Biochemist: How does a binder grip a surface crowded with acidic, basic and polar groups that water already satisfies? Our target is a bacterial DUF4440 domain-containing protein, and the binder is a 91-residue minibinder with two helices.

Target sequence: MRKLVATLLLLLPFLAVAETSDEARLQTLLDRFLAGAASDPEVHSRFWADDLIYTSSSGQRFGKRKIMEGMEQSSDEPITASYHAEEVDIRLFGDTAVVAFQLIGEESGEGQKKTSRYYNTGTFLKRNGQWQAVAWQATRIPD

Starting binder: QQQQPETYTPEEIEQNEEYFEEEFDRIGRWMEKLTRKLLKAQKKAKKGKGGERKKWLKRVKSYLLQLRQASDTLEMVEEEYEEFLAAVAQQ

The two are predicted to dock like this:
């Protein structure tokens, strides 16, 4: 006797909307940011707080405005870089979080592939229910 | 002690609606800008020859990739908005 697959699916109708933890939200935010970071100014707009303090691996200090200007200007160029994170450590302190990870940057060009590695530490605030980075420090890992 | 579900005041609800409205508007304007750049690049690639055509075809590929990434960002913000609405409804 054949049973209807539709009857079994009706008995599993509730993917309950699981409450997503702040740790899971921060991990997803980081992953999506890194996936688009080379080309999409809007992942930067979502990720960085308006009051961001960014300290670069070259010792420069700037904010979100400079990041957004650079992204818009570069949109006409081919995308040759990709990024992902390893060893992600997310620590929650209420509506504050510290996220540390190793950033892996891959740049492709004719001839050779270049890999760059950085330790990154970011401080995030949850405001209006949304996590954004308010402080960022990048330090290059020597070869 | 377990973390409780989010609870929003009427003022916080209004602030979140404004935040999401602005985020959707920014993403929409960016996608419109990319679409205009894409259409222009496609037109120039169609008219171009040799190296000029190759230059514009590279830009077409780049704009298509950027539109795909903008769509992924839109999905992220849509999911966050849906979670916000669910939390408000649950309180």
């Amino acid at each position: 006797m054949r049973k209807l697959v539709a009857t079994l699916l009706l008995l599993l109708p509730f993917l309950a909307v699981a409450e997503t933890s702040d740790e899971a939200r921060l991990q997803t935010l980081l992953d999506r940011f890194l996936a688009g970071a080379a080309s999409d100014p809007e992942v930067h707009s979502r990720f960085w707080a308006d009051d961001l303090i960014y300290t670069s691996s070259s010792g420069q200090r700037f904010g979100k405005r400079k990041i957004m200007e650079g992204m818009e200007q570069s949109s006409d160029e081919p995308i040759t870089a990709s990024y992902h994170a390893e060893e992600v450590d997310i620590r929650l302190f209420g509506d504050t979080a510290v996220v540390a990870f190793q950033l892996i940057g891959e740049e492709s060009g004719e001839g050779q592939k270049k890999t760059s590695r950085y330790y990154n530490t970011g401080t995030f605030l949850k405001r209006n229910g949304q996590w954004q980075a308010v402080a960022w420090q990048a330090t290059r890992i020597p070869d | 002690q377990q973390q409780q579900p989010e609870t929003y005041t009427p003022e916080e609800i209004e602030q979140n609606e404004e935040y999401f409205e602005e985020e959707f508007d920014r993403i929409g304007r960016w996608m419109e800008k990319l679409t205009r750049k894409l259409l222009k690049a496609q037109k120039k690639a169609k008219k171009g020859k040799g190296g000029e055509r190759k230059k514009w075809l590279k830009r077409v590929k780049s704009y298509l990739l950027q539109l795909r990434q903008a769509s992924d960002t839109l999905e992220m913000v849509e999911e966050e908005y849906e979670e916000f609405l669910a939390a408000v409804a649950q309180q």

Structural biologist: Each buried polar group needs a partner to replace its water. All structures and outcomes here are computed, not measured. Each candidate edits the parent, meaning the best binder so far, and is compared with it.

Biochemist: What does K37L+A70L+E80D do?

Structural biologist: K37 bonds to target S75 and D76, A70 grazes target D40, and E80 pairs with target R46. Predicted binding is reduced. No reliable pose emerges, though disturbed salt bridges may contribute.

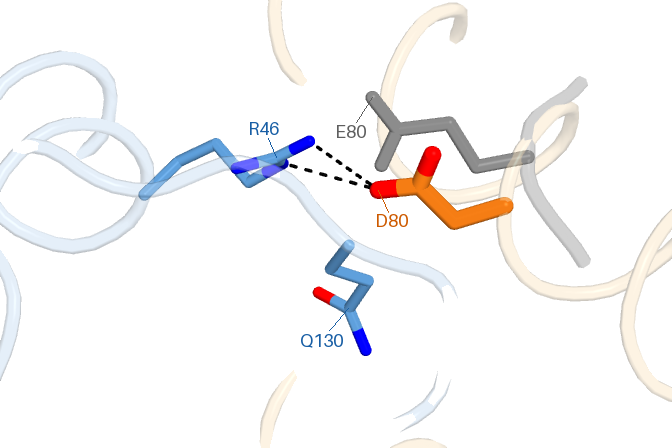
E80D beside target R46 and Q130, with the old side chain gray, the new one orange and target residues blue. In every panel, a dashed line is a polar contact in that particular model; some don't hold up in repeat predictions, and the text doesn't count them.

Biochemist: And R59N+E75W?

Structural biologist: R59 brushes target D76, while E75 has no lasting partner. The pair is expected to reduce affinity. The complex is uncertain, and those sparse contacts don't explain why.

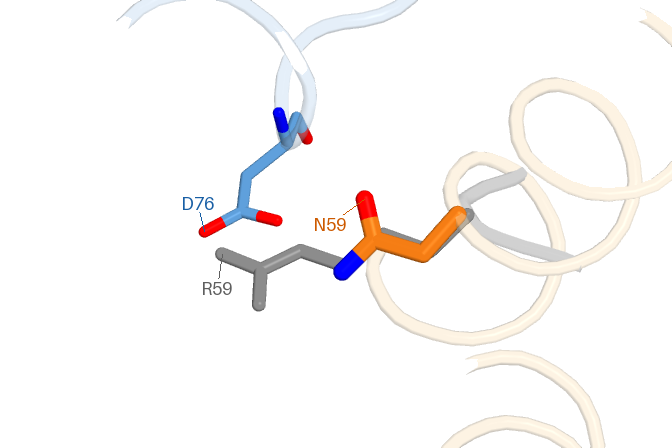
R59N near target D76, overlaid on the parent's pose.

Biochemist: What about S62A+Q66V+Q90I?

Structural biologist: S62 and Q66 hydrogen-bond to the target backbone at E77 and S75, respectively; Q90 is free. Predicted affinity is lower, with no dependable pose. Nonpolar replacements cannot make those bonds, which may matter.

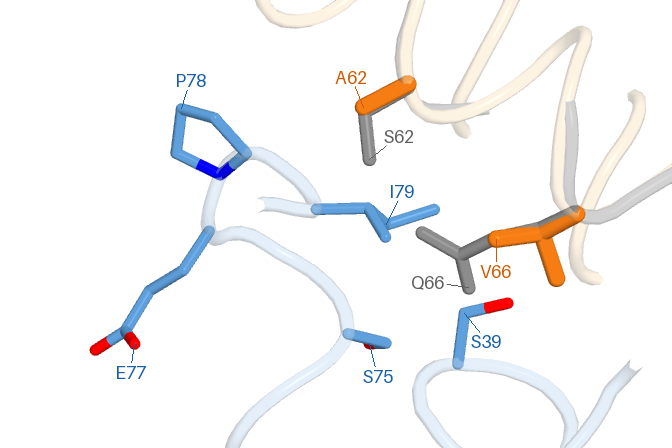
Q66V+S62A overlaid on the parent's pose, near target S39, S75 and E77.

Biochemist: How does S62N+Y63F fare?

Structural biologist: S62 bonds to the target's E77 backbone and Y63 to target D76. Predicted binding is essentially unchanged, so the parent stays. N62 reaches the target's I79 backbone and P78, while F63 rests against target D76, perhaps offsetting the lost bonds.

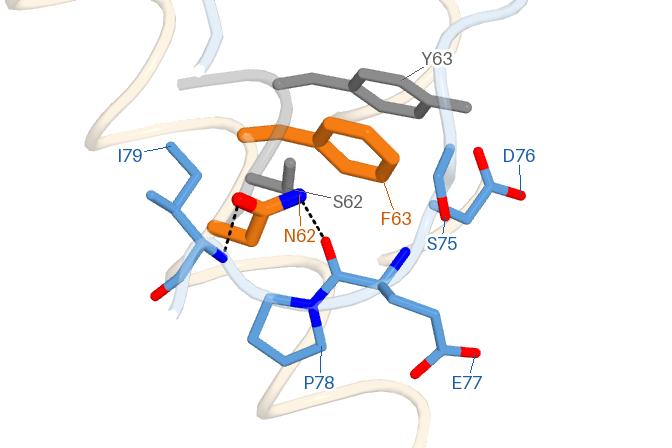
S62N+Y63F along target residues S75 to I79.

Biochemist: What happens with E6I+Q66R?

Structural biologist: E6, in the opening loop, pairs with target R25 and K126 but sits near its acidic D22. Q66, on helix 2, touches target S39 and S75. Predicted binding is improved, and this becomes the parent. I6 has no stable contact, while R66 bonds to the target's S39 backbone and pairs with its D40. The binder shifts, and its W30 hydrogen-bonds to target D40 and E42. Arginine plausibly anchors this acidic patch, though neither edit is isolated.

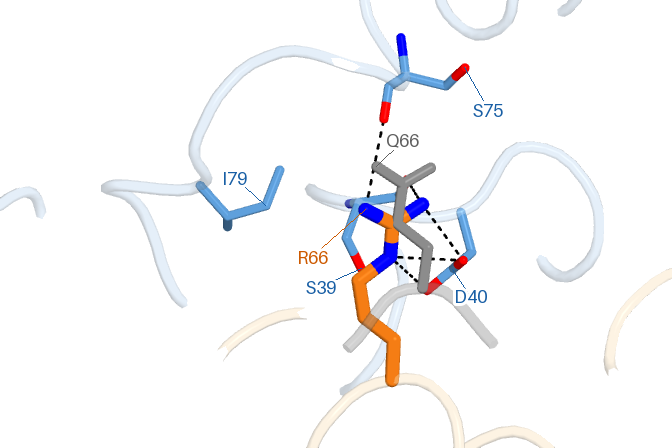
Q66R among target S39, D40, S75 and I79.

Biochemist: And F20Y+S62N?

Structural biologist: F20 skims target Q130, and S62 now only skims target I79. The pair is predicted to boost binding greatly and is carried forward. Y20 hydrogen-bonds to target Q130, and binder N16 regains a bond to the target's N128 backbone; N62 makes only glancing contacts. The added hydroxyl is a likely contributor, but the edits share the credit.

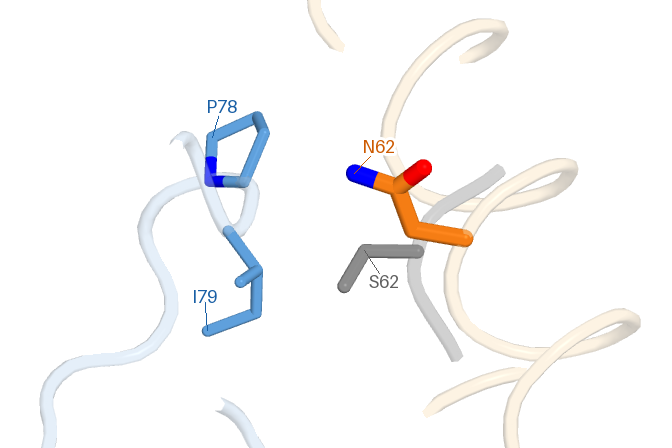
S62N beside target P78 and I79.

Biochemist: What comes of I6E+E79D+E83A?

Structural biologist: I6 now leans on target K126, while E79 grazes target R25 and E83 pairs with it. Predicted affinity is higher, making this the parent. The restored E6 forms a salt bridge with target K126, despite the target's nearby D95; D79 and A83 merely brush target R25. One bridge replaces another, so the contacts don't clearly explain the gain.

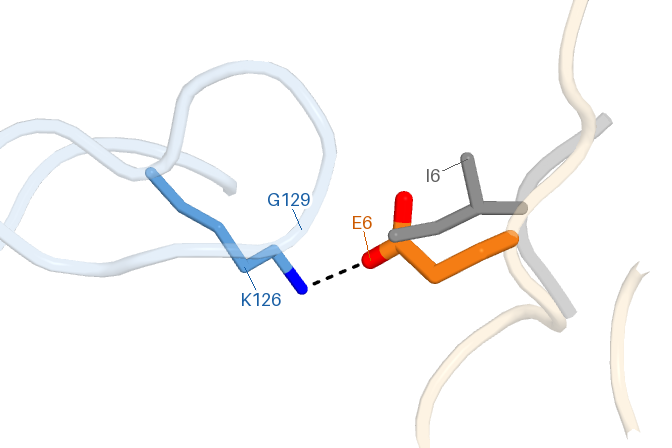
I6E near target K126 and G129.

Biochemist: How about E12K+E23H?

Structural biologist: These helix 1 glutamates lightly touch target N128 and R46, respectively. Predicted binding is about the same, and the parent stays. K12 remains peripheral, while H23 settles against target S45 and R46. The shifted pose gains one salt bridge and loses another, which may cancel out.

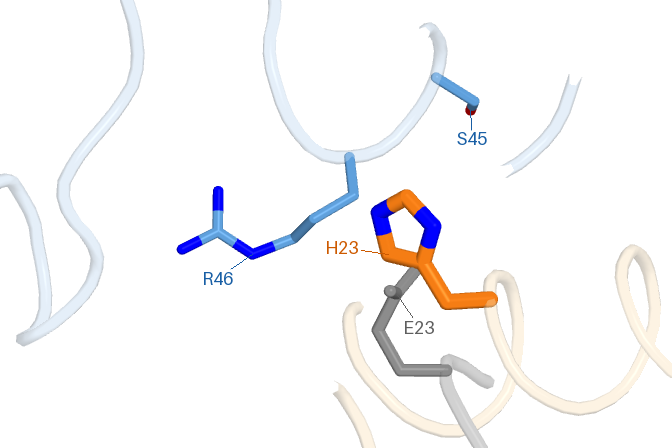
E23H beside target S45 and R46.

Biochemist: And K58T+Y63R?

Structural biologist: K58 lies against target P78, and Y63 hydrogen-bonds to target D76. Predicted binding is sharply reduced. The binder cannot be placed reliably; perhaps these replacements fit that target loop poorly, despite arginine's complementary charge.

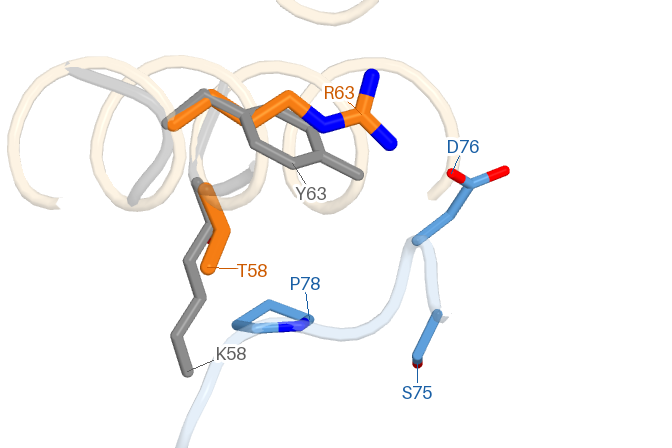
Y63R+K58T overlaid on the parent's pose, near target S75, D76 and P78.

Biochemist: What does N16S+E80D do?

Structural biologist: N16 bonds to the target's N128 backbone and Q130; E80 pairs with target R46. Predicted affinity is much lower. In a shifted pose, D80 engages target R25, R46 and Q130, but S16 loses both bonds. Serine may be too short to bridge them.

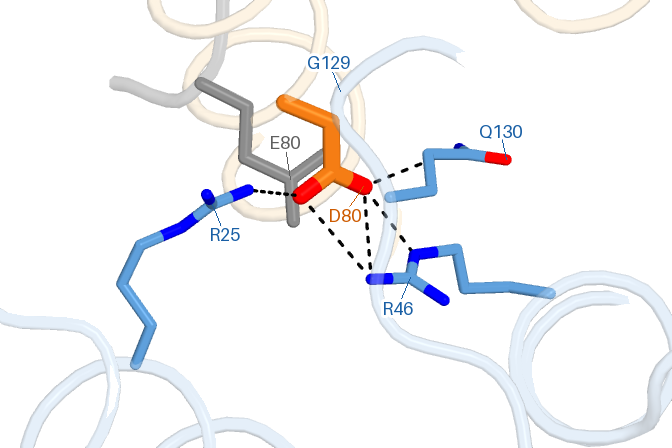
E80D among target R25, R46, G129 and Q130.

Biochemist: What about E12D+Y19D?

Structural biologist: E12 grazes target N128, and Y19 lies against target Q130. This is expected to reduce affinity substantially. Both aspartates make only faint contact, and binder Y20 loses its hydrogen bond as the pose moves. The missing ring probably helped seat helix 1.

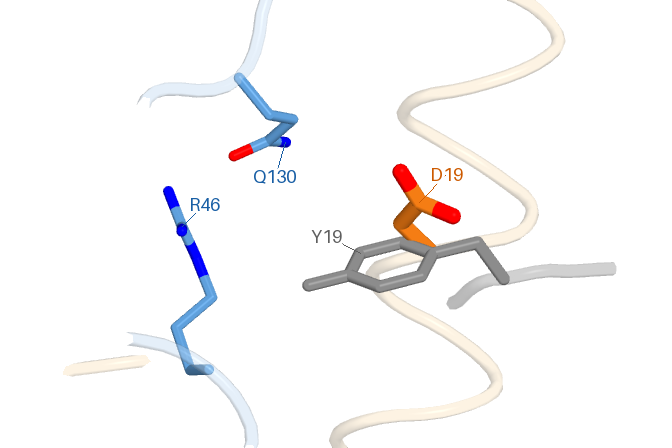
Y19D near target R46 and Q130.

Biochemist: And Q2I+Y63S?

Structural biologist: Q2 brushes target A18, while Y63 bonds to target D76. Predicted binding falls steeply. I2 nestles against target A18, but S63 loses contact and the binder shifts. Serine presumably lacks tyrosine's reach.

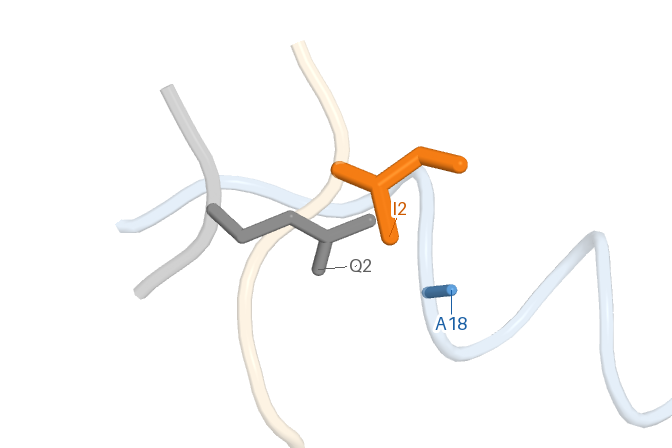
Q2I beside target A18.

Biochemist: How does L34K+Q69V fare?

Structural biologist: L34 skims target D40, and Q69 bonds to the target's A35 backbone. The edits are predicted to diminish binding. K34 pairs with target D40 and E42, and V69 touches that same aspartate. The new bridges apparently don't repay the lost backbone bond and altered pose.

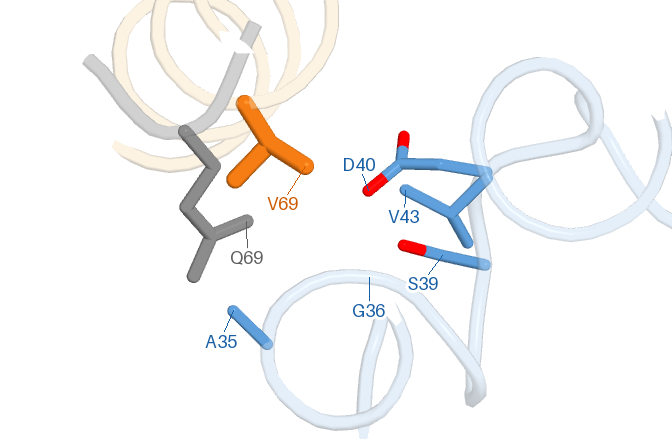
Q69V among target A35, S39, D40 and V43.

Biochemist: What happens with N16T+R59A?

Structural biologist: N16 links target N128 and Q130, while R59 now pairs with target E77 and touches its P78. Predicted binding is greatly reduced. T16 scarcely reaches target N128, and A59 has no partner. Either loss could be responsible.

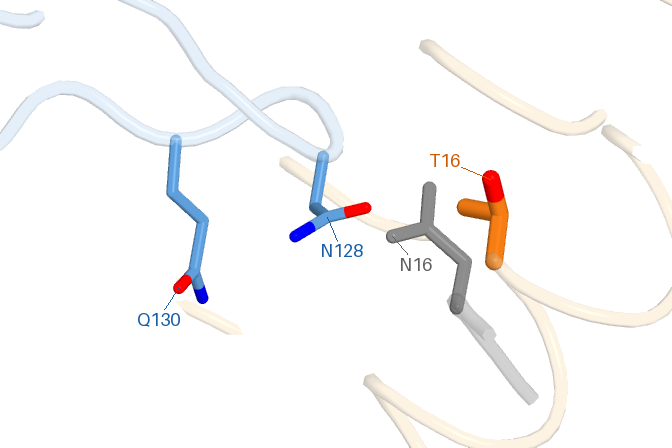
N16T near target N128 and Q130.

Biochemist: And E23R+N62H+R66K?

Structural biologist: E23 grazes target R46, N62 rests on target P78, and R66 holds target S39 and D40. Predicted affinity is far lower. R23 pairs with target E42 but approaches its positive R46, H62 keeps the proline contact, and K66 turns toward the target's S75 backbone. Repulsion and the lost arginine contacts may both count.

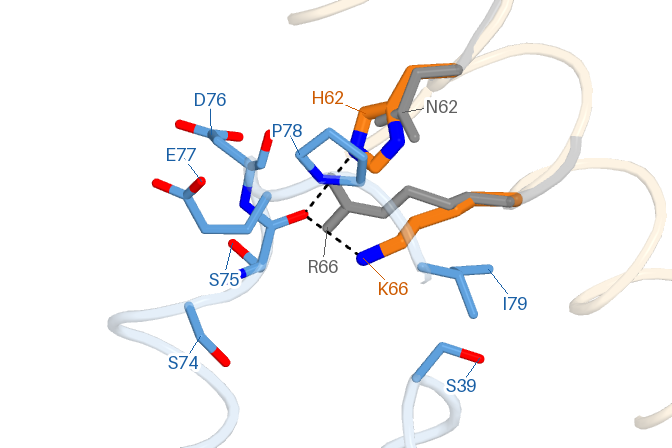
R66K+N62H near target S39, S75 and P78, with the parent overlaid on the new pose.

Biochemist: What about K58R+R66K?

Structural biologist: K58 touches target P78, while R66 engages target S39 and D40. Although both charges are preserved, predicted binding is strongly reduced. R58 loses contact, and K66 leaves target D40 for the target backbone at S74, S75 and E77. Lysine's amine probably cannot reproduce the bonding geometry of arginine's broad, flat guanidinium.

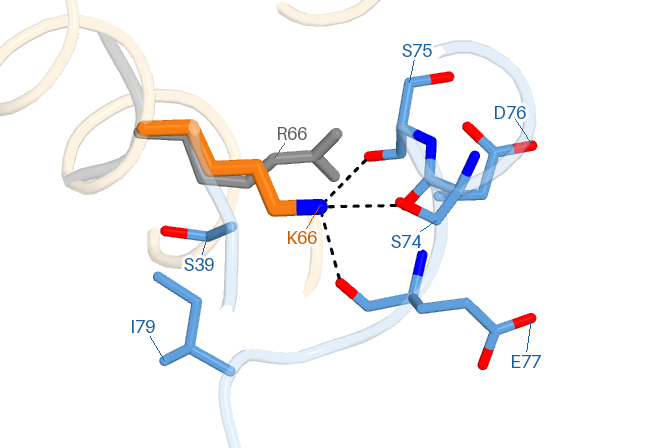
R66K near target S39, D40 and S75, with the parent overlaid on the new pose.

Biochemist: What comes of E23K+M76E?

Structural biologist: E23 brushes target R46, and M76 nestles among target T28, L29 and R32. The pair is predicted to diminish binding severely. K23 pairs with target E42, but E76 disengages. A carboxylate likely suits this partly nonpolar patch poorly.

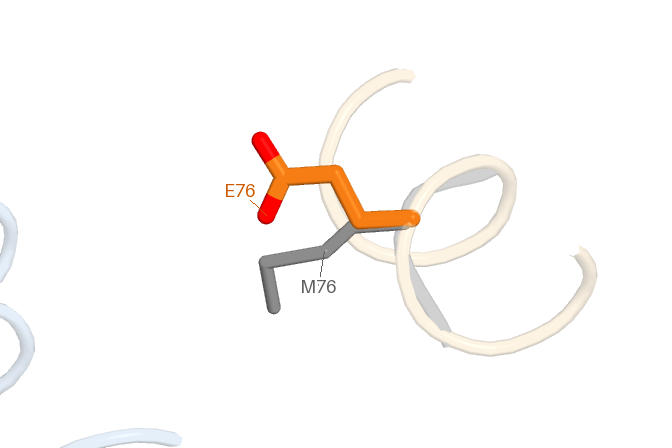
M76E with the parent overlaid on the new pose and no target residue close enough to draw.

Biochemist: And Y63F+M76F?

Structural biologist: Y63 bonds to target D76, and M76 covers target T28, L29 and R32. Predicted affinity is lower. F63 touches the aspartate without bonding, while F76 keeps target L29 and R32 but loses the threonine. Y63F appeared in a neutral pair earlier, so the rigid ring at binder position 76 is suspect, though the parent has changed since.

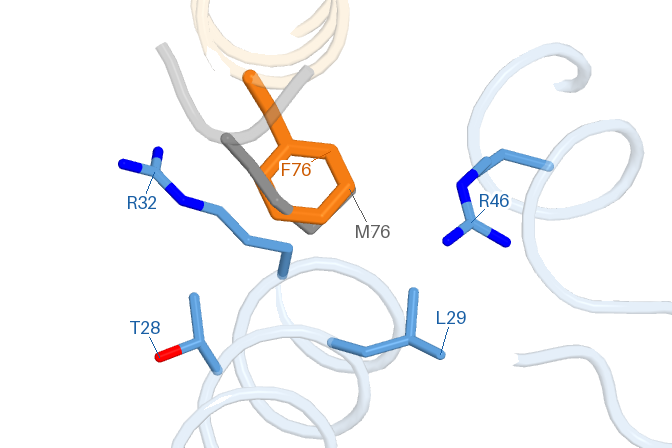
M76F among target T28, L29, R32 and R46.

Biochemist: How about Y63F+R66K+D79E?

Structural biologist: Y63 bonds to target D76, R66 holds target S39 and D40, and D79 skims target R25. Predicted binding is much reduced. F63 retains only packing, E79 has no partner, and K66 again trades target D40 for loop backbone. Every candidate with R66K loses that bridge and fares far worse, suggesting it matters, although the edit never appears alone.

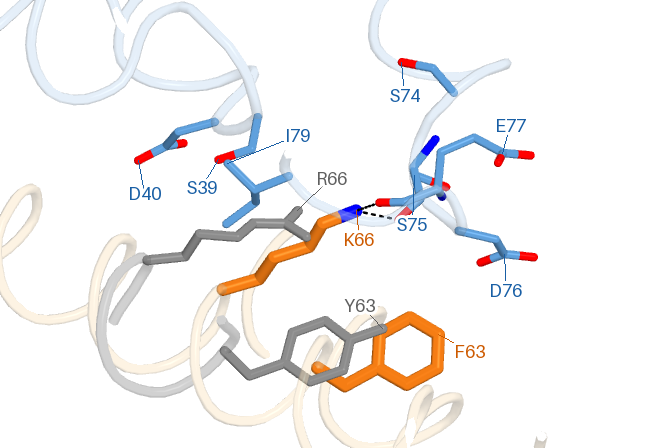
R66K+Y63F near target S39, D40, S75 and D76.

Biochemist: Which design comes out best overall?

Structural biologist: The parent produced by I6E+E79D+E83A. With binder E6 restored, it differs from the start by F20Y+S62N+Q66R+E79D+E83A. Its predicted binding is far better than the start's, and its interface is confidently modelled.

Final binder: QQQQPETYTPEEIEQNEEYYEEEFDRIGRWMEKLTRKLLKAQKKAKKGKGGERKKWLKRVKNYLLRLRQASDTLEMVEDEYEAFLAAVAQQ

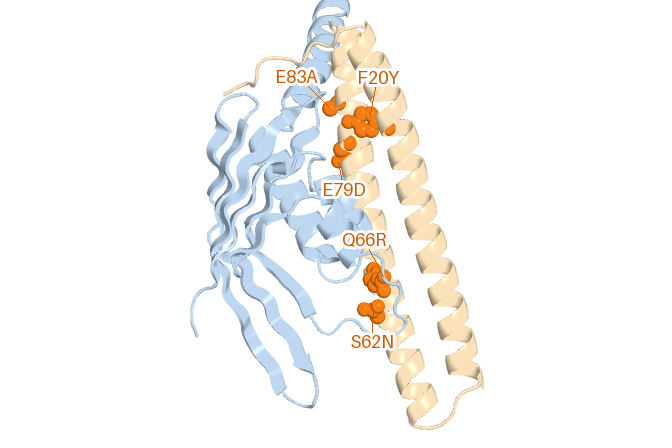
The final complex, with the target pale blue, the binder pale orange and side chains that differ from the start as orange spheres.

Biochemist: So what does this target want from a binder?

Structural biologist: Because the edits come in groups, individual preferences are inferences. The predictions favor arginine at binder position 66 for target S39 and D40, with binder W30 bonding to target D40 and E42. Against target N128 and Q130, they favor an amide at binder position 16, an aromatic ring at 19 and tyrosine at 20.

On binder helix 2, they favor flexible, nonpolar M76 against the target helix, Q69 for a backbone bond, and E80 opposite target R46. Binder K58, R59, N62 and Y63 supply packing, positive charge and a hydrogen bond along the target's D76 to P78 loop.

They disfavor lysine at binder position 66, an acid at 19 or 76, and small side chains at 16 or 63. They also caution against adding salt bridges at the expense of existing hydrogen bonds and packing, since reach and shape appear to matter alongside charge.